# Side chains at the interface of a minibinder and BgtE-20001

The target is BgtE-20001 from Blumeria graminis, with this sequence: MKNFGLLSLVTVLSSSLSIFAQPNYNCMGEVIPGIKLESMINGEYNSLIQSGKRHDSFNSDERFGKIQIELVARNPPYEGWDVVFEATFNMHKIITKAEASSRGHTVPCYPVTRVD

The starting binder is an 84-residue minibinder: QLPDLIETMRQRLKQLESIFEQLEEQKEQIERELAEASDDDDDDEIRRFYLLQLYYEIEENKEEYEEQYEQVEEALEEAERAAQ

Co-folded model of the target and the binder:
Amino acid sequence: MKNFGLLSLVTVLSSSLSIFAQPNYNCMGEVIPGIKLESMINGEYNSLIQSGKRHDSFNSDERFGKIQIELVARNPPYEGWDVVFEATFNMHKIITKAEASSRGHTVPCYPVTRVD
Amino acid sequence: QLPDLIETMRQRLKQLESIFEQLEEQKEQIERELAEASDDDDDDEIRRFYLLQLYYEIEENKEEYEEQYEQVEEALEEAERAAQ
């Protein structure tokens, strides 16, 4: 039986499948690291729980909370723009929506597997 | 433990499904913007070039996440059989 294969595969995937890992997001040419998103979502999640928000709240399955990151775009064509990134997450801390807003414009952000 | 690992893999699959939805929404937005760009305007031609490059990048990301989905799904099936 292929016990080496199964255990090795499960072990490698467990090491690679950090349940804490959020994807990196590309927003108007800026890549926001998933590790930063994870930290901020964990903090906001805990804050919402401490303030009395429950998992059975209306829409908590899709929109449990939000985080925002303020940054300055460093790459053309948006170099120098003040950008507000906003991610919406559900009760499982899964990001369900990500948008960037700058100078009256809002555009969707997208997950990326790579940094740069 | 095997039950915790199974739950982790299930949550990862849900995360990957959300990632696919976000990438598809971005593709649809790019498609709408491409339909609005005129081919008789030099500024619109430059914009079309950037939109096509972005479209290609999103497709490449989607393929990479699809590979991850298949790997996790296979590992989950093996883990669920081992738990029976």

The binder meets the target with two helices. The first runs past the target's helical Ile19, the loop holding Ala21 and Pro23, and Tyr25 and Ile95. Both helices reach the target's loop from Tyr110 to Thr113. All structures here are modeled, so read every effect on binding as a prediction, not a measurement.

Each mutant is built on and compared with the template, meaning the best design so far. Substitutions are always in the binder.

## The first helix and its neighbors

Predicted binding verdict for asparagine in place of Leu23 with isoleucine in place of Asn61: greatly worsened. In the template, Leu23 rests against the target's Tyr110 and Pro111, while Asn61 touches Val112 and hydrogen-bonds to Thr113. The mutant cannot be placed reliably on the target. One substitution makes a nonpolar contact polar and the other removes a hydrogen-bonding group, so either could be responsible.

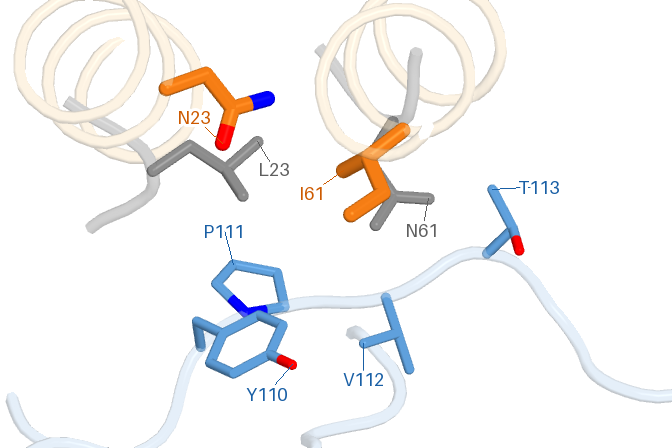
Asparagine for Leu23 and isoleucine for Asn61 near target Tyr110 to Thr113, with old side chains gray, new ones orange and target residues blue. These views use one predicted model apiece and draw its polar contacts as dashes; some don't hold up in repeat predictions, and the text doesn't count them.

Here lysine in place of Thr8 is examined, and predicted binding is diminished by it. Thr8 touches the target's Ile19, whereas the longer lysine lies against Phe20. Farther away, the binder's Tyr65 loses contact with target Pro111, which may contribute to the decline.

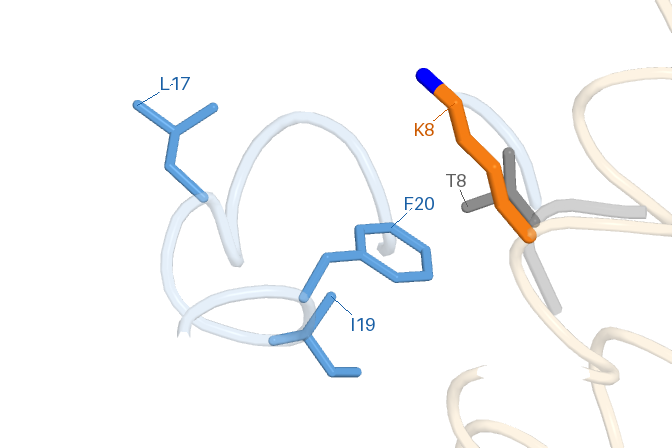
Lysine for Thr8, with target Leu17, Ile19 and Phe20.

Tyrosine in place of Gln15, compared with the template, is predicted to reduce affinity sharply. The glutamine hydrogen-bonds to the backbone of target Ala21, and the mutant has no dependable bound arrangement. A bulky, rigid ring may fit poorly where the flexible amide sits.

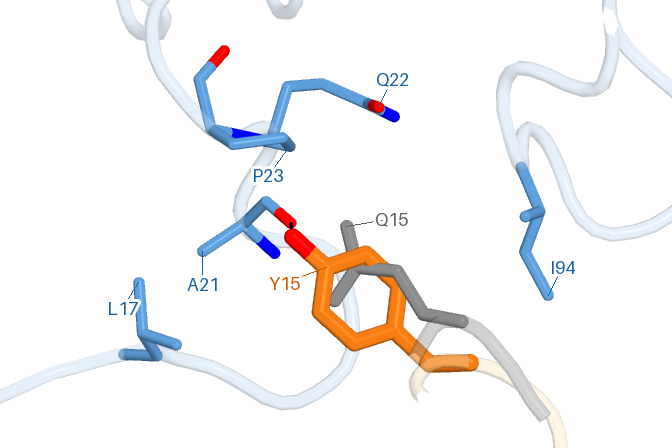
Tyrosine for Gln15, with target Ala21, Gln22, Pro23 and Ile94.

With phenylalanine in place of Leu5 and arginine in place of Leu23, the predicted verdict is much worse binding. Leu5 has no consistent target contact, while Leu23 lies on the rings of target Tyr110 and Pro111. The model finds no convincing placement for this mutant. A charge on that largely nonpolar surface is a plausible cause, although the phenylalanine cannot be excluded.

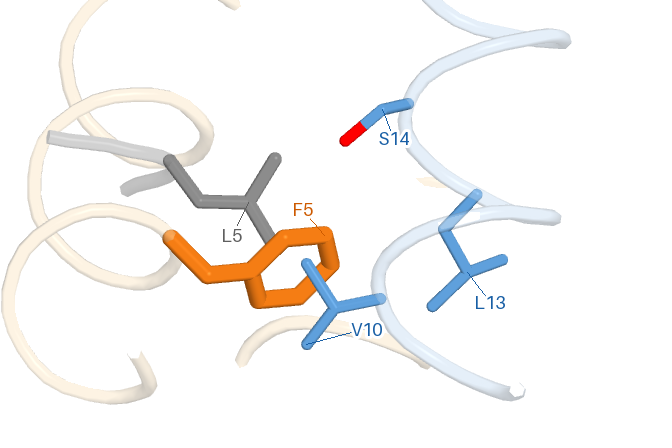
Phenylalanine for Leu5, with target Val10, Leu13 and Ser14.

Next comes asparagine in place of the binder's Ile19, which greatly diminishes predicted binding. The isoleucine sits against target Pro23 and Pro111, and without it the complex becomes uncertain. Proline rings offer no hydrogen-bonding partner to an amide, so this position probably needs a hydrophobic side chain.

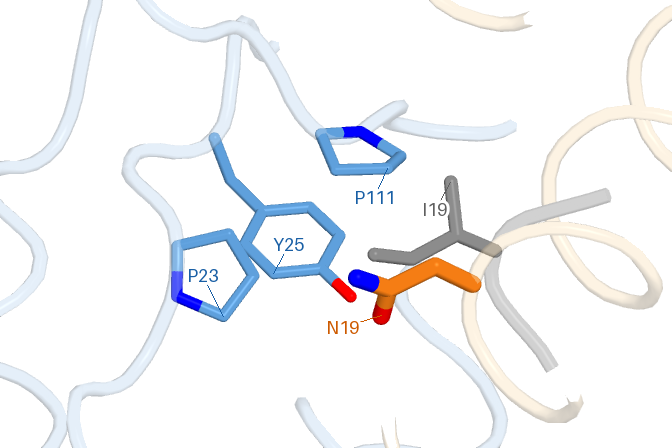
Asparagine for the binder's Ile19, with target Pro23, Tyr25 and Pro111.

## From the target's Thr96 strand to its N-terminal helices

Isoleucine in place of Ser18 is predicted to enhance affinity relative to the template. Serine hydrogen-bonds to the backbone of target Ile95, while isoleucine leans on the adjacent Thr96. The binder's Gln22 also loses its bond to the Ile95 backbone. Burying nonpolar surface seems to be worth more here than those polar contacts, which compete with water. This mutant becomes the template.

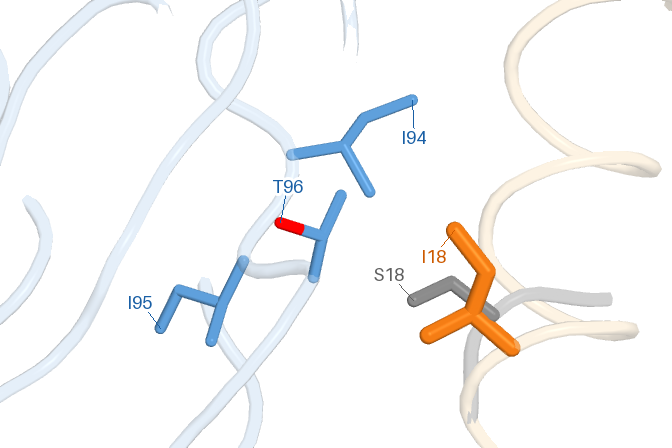
Isoleucine for Ser18, with target Ile94, Ile95 and Thr96.

The predicted verdict on asparagine in place of Leu23, this time alone, is weaker binding. Asparagine keeps the contact with target Pro111 but loses Tyr110. Elsewhere, the binder's Leu5 meets target Leu13, and its Glu57 gains a hydrogen bond to Tyr110 and a salt bridge with Arg114, apparently without making up the loss. The decline is milder than when isoleucine at 61 accompanied it, hinting that both substitutions mattered then, though the templates differ.

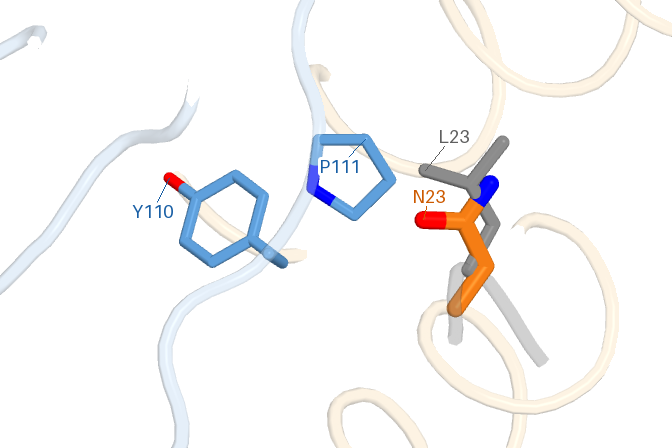
Asparagine for Leu23, with target Tyr110 and Pro111.

Here tryptophan in place of Thr8 is examined together with valine in place of the binder's Gln22. Predicted binding is severely diminished. Thr8 touches target Ile19, and Gln22 hydrogen-bonds to target Tyr25 while lying against it and Pro111. No trustworthy complex emerges for the mutant. Valine cannot make that hydrogen bond and tryptophan may crowd its surroundings, but the two effects cannot be separated.

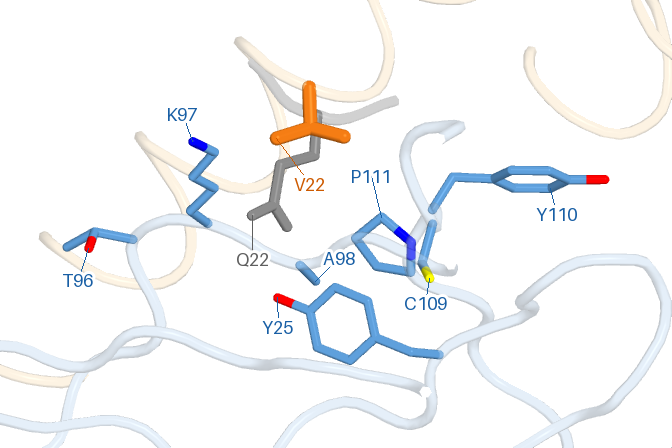
Valine for the binder's Gln22, with target residues including Tyr25, Thr96 and Pro111.

Lysine in place of Thr8 with alanine in place of Glu78 is predicted to enhance affinity over the template. Position 8 again trades target Ile19 for Phe20. On the second helix, Glu78 hydrogen-bonds to target Ser8, whereas alanine nestles against Gly5. The binder's Met9 moves from target Val12 to Phe20, its Arg12 also meets Phe20, and its Leu5 reaches Leu13.

A small side chain at 78 may let the helices settle more closely together. Since lysine alone was unfavorable on an earlier template, the gain may depend on the alanine or on the combination, but alanine is never tested alone. Both substitutions enter the template.

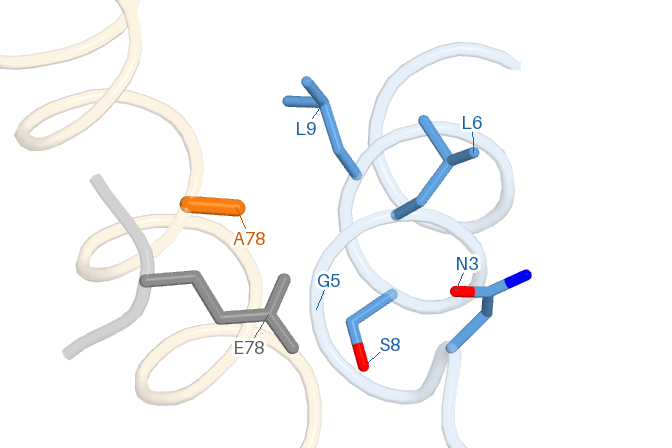
Alanine for Glu78, with target Gly5, Ser8 and Leu9.

For proline in place of Ile18 with leucine in place of Gln71, the verdict is a large predicted loss of binding. Proline still touches target Thr96, and leucine meets Leu13 where Gln71 only grazed Val12 and Ile19. However, the binder shifts on the target. Its Gln22 regains the bond to the Ile95 backbone, but its Leu5 leaves Leu13, its Met9 leaves Phe20, and its Arg12 loses a bond to the Ala21 backbone. Proline lacks the backbone NH that a helix needs and may distort this one, though the leucine could share the blame.

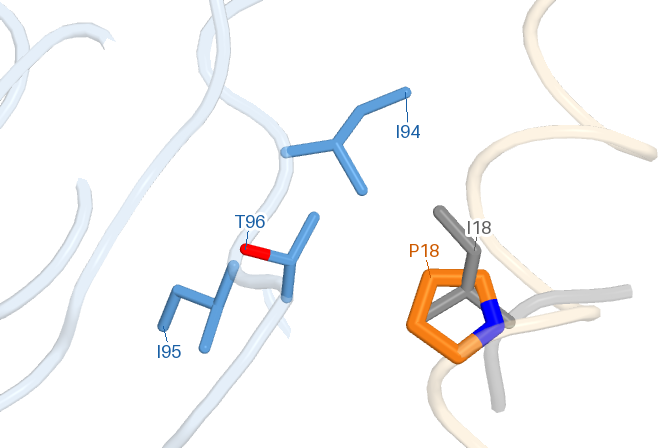
Proline for Ile18, with target Ile94, Ile95 and Thr96.

## Around the target's His92, Ile94 and C-terminal segment

Arginine in place of Gln11 is examined next, along with isoleucine in place of Leu23. Predicted binding is diminished by the pair. Arginine touches target His92 just as glutamine does, while isoleucine keeps Pro111 and loses Tyr110. Asparagine at 23 loses the same contact, suggesting that leucine's shape matters as well as its hydrophobicity. The arginine's share remains unknown.

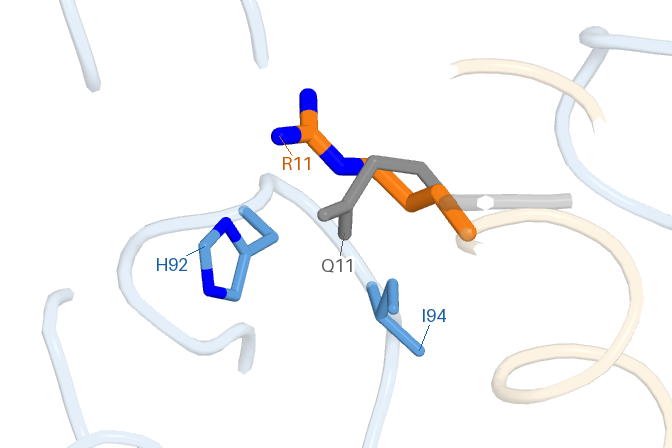
Arginine for Gln11, with target His92 and Ile94.

Isoleucine in place of Lys14 with methionine in place of the binder's Ile19 is predicted to enhance affinity. Lys14 has no lasting target contact, and its replacement only brushes target Ile94. Methionine keeps the contacts with target Pro23 and Pro111, and its flexible, nonpolar chain may fit them more comfortably. The binder's Glu57 gains a salt bridge with target Arg114, while its Tyr65 loses side-chain packing against Val112. Neither substitution can be credited alone, and both are carried forward.

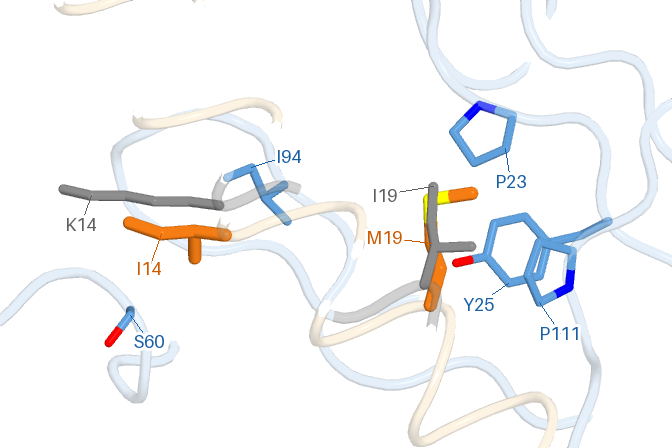
Isoleucine for Lys14 and methionine for the binder's Ile19, with target Pro23, Tyr25, Ile94 and Pro111.

The predicted verdict on proline in place of Glu25 is that binding holds about steady. The glutamate's contact with target Pro108 disappears, suggesting that it contributes little. The contacts do not explain why proline is tolerated in this helix. The template stays unchanged.

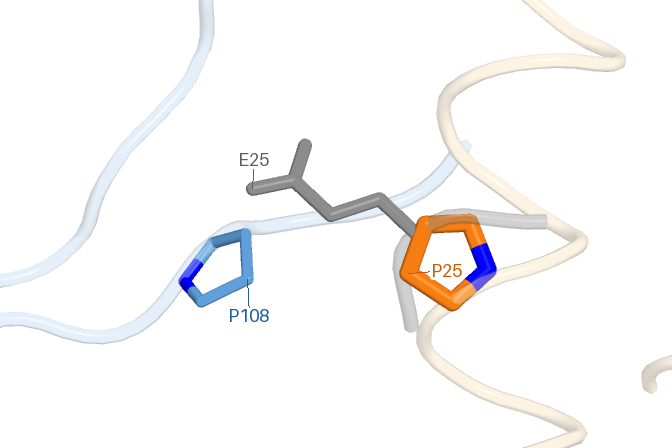
Proline for Glu25, with target Pro108.

Here alanine in place of Gln26 is examined, and it enhances predicted binding. Both side chains touch target Tyr110. With alanine, the binder's Gln29 reaches target Pro108, its Tyr50 reaches Pro76, and its Gln22 bonds to the Ile95 backbone again, although its Arg12 loses the bond to the Ala21 backbone. A small, helix-favoring residue may allow a closer approach. This mutant is the new template.

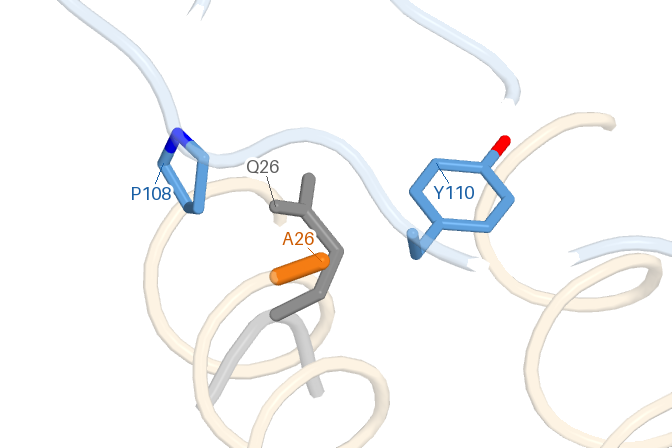
Alanine for Gln26, with target Pro108 and Tyr110.

Tyrosine in place of Gln15, compared with this newer template, is predicted to reduce affinity. Both residues lie against target Ile94. The binder gains a contact from Arg47 to target Pro77 and a salt bridge from Glu60 to Arg114, but its Lys8 and Met9 leave Phe20 and its Gln11 leaves His92. The ring may push this end of the helix away, consistent with the poor fit inferred earlier.

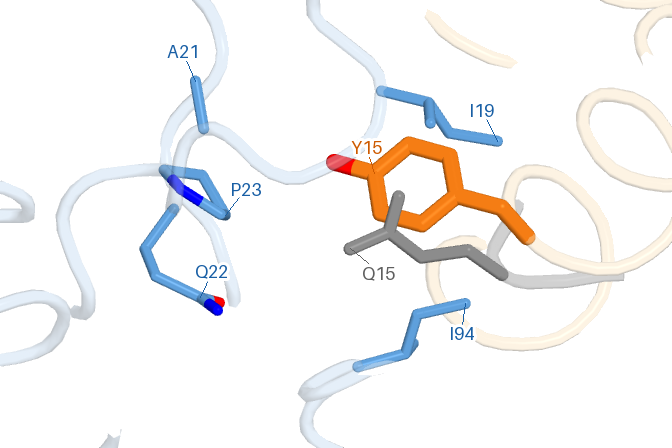
Tyrosine for Gln15, with target Ile19, Ala21, Pro23 and Ile94.

With isoleucine in place of Met19 and methionine in place of Glu57, the predicted verdict is worsened binding. Isoleucine retains the contacts with target Pro23 and Pro111. Glu57 hydrogen-bonds to target Asn26 and Tyr110, forms a salt bridge with Arg114, and lies against Tyr110, Val112 and Arg114. Methionine keeps no stable contact there. Losing that network is the likelier cause, though the return to isoleucine may also count. The template is retained.

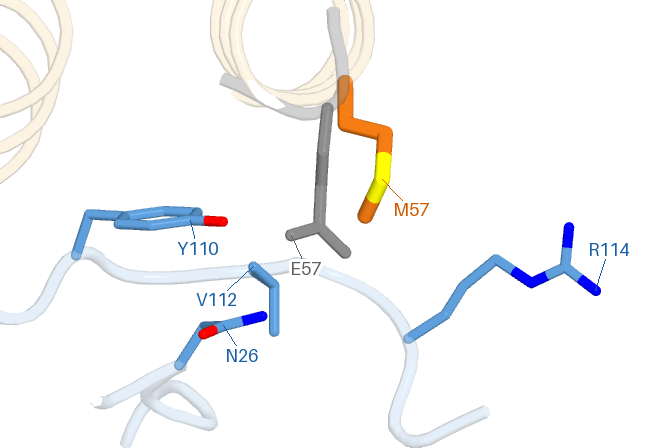
Methionine for Glu57, with target Asn26, Tyr110, Val112 and Arg114.

## The whole interface

The best design is the template carrying Lys8, Ile14, Ile18, Met19, Ala26 and Ala78. Its modeled interface is confident, and it is predicted to bind far better than the starting binder.

Its sequence is: QLPDLIEKMRQRLIQLEIMFEQLEEAKEQIERELAEASDDDDDDEIRRFYLLQLYYEIEENKEEYEEQYEQVEEALEAAERAAQ

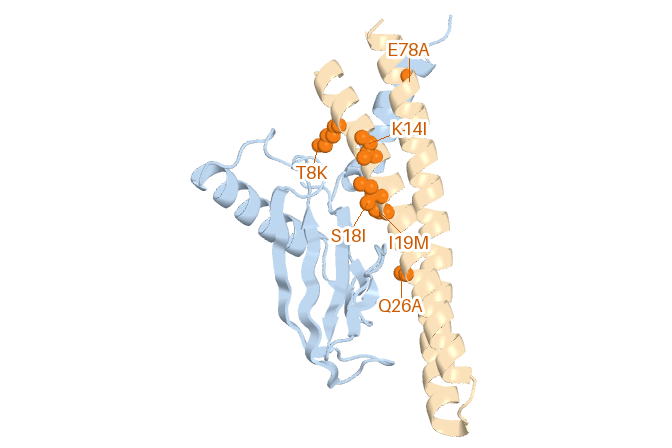
The final complex, with the target pale blue, the binder pale orange and side chains that differ from the start as orange spheres.

The predictions favor a hydrophobic center on the binder's first helix: isoleucine at 18 against target Thr96, methionine or isoleucine at 19 against Pro23 and Pro111, and leucine at 23 against Tyr110 and Pro111. They favor alanine at 26 beside target Tyr110 and, in combination with Lys8, alanine at 78 against target Gly5. In that arrangement, the binder's Lys8, Met9 and Arg12 gather around target Phe20.

The favored designs also keep glutamine at 15 and polar side chains that have defined partners: Gln22 with target Tyr25, Glu57 with Asn26, Tyr110 and Arg114, and Asn61 with Thr113. The evidence for those three comes from paired substitutions and is less direct.

The predictions argue against asparagine at 19 or 23, tyrosine at 15 and, more tentatively, proline at 18 or other replacements for Leu23. They favor preserving the fit of the central nonpolar contacts, since new contacts elsewhere do not reliably compensate for disturbing it.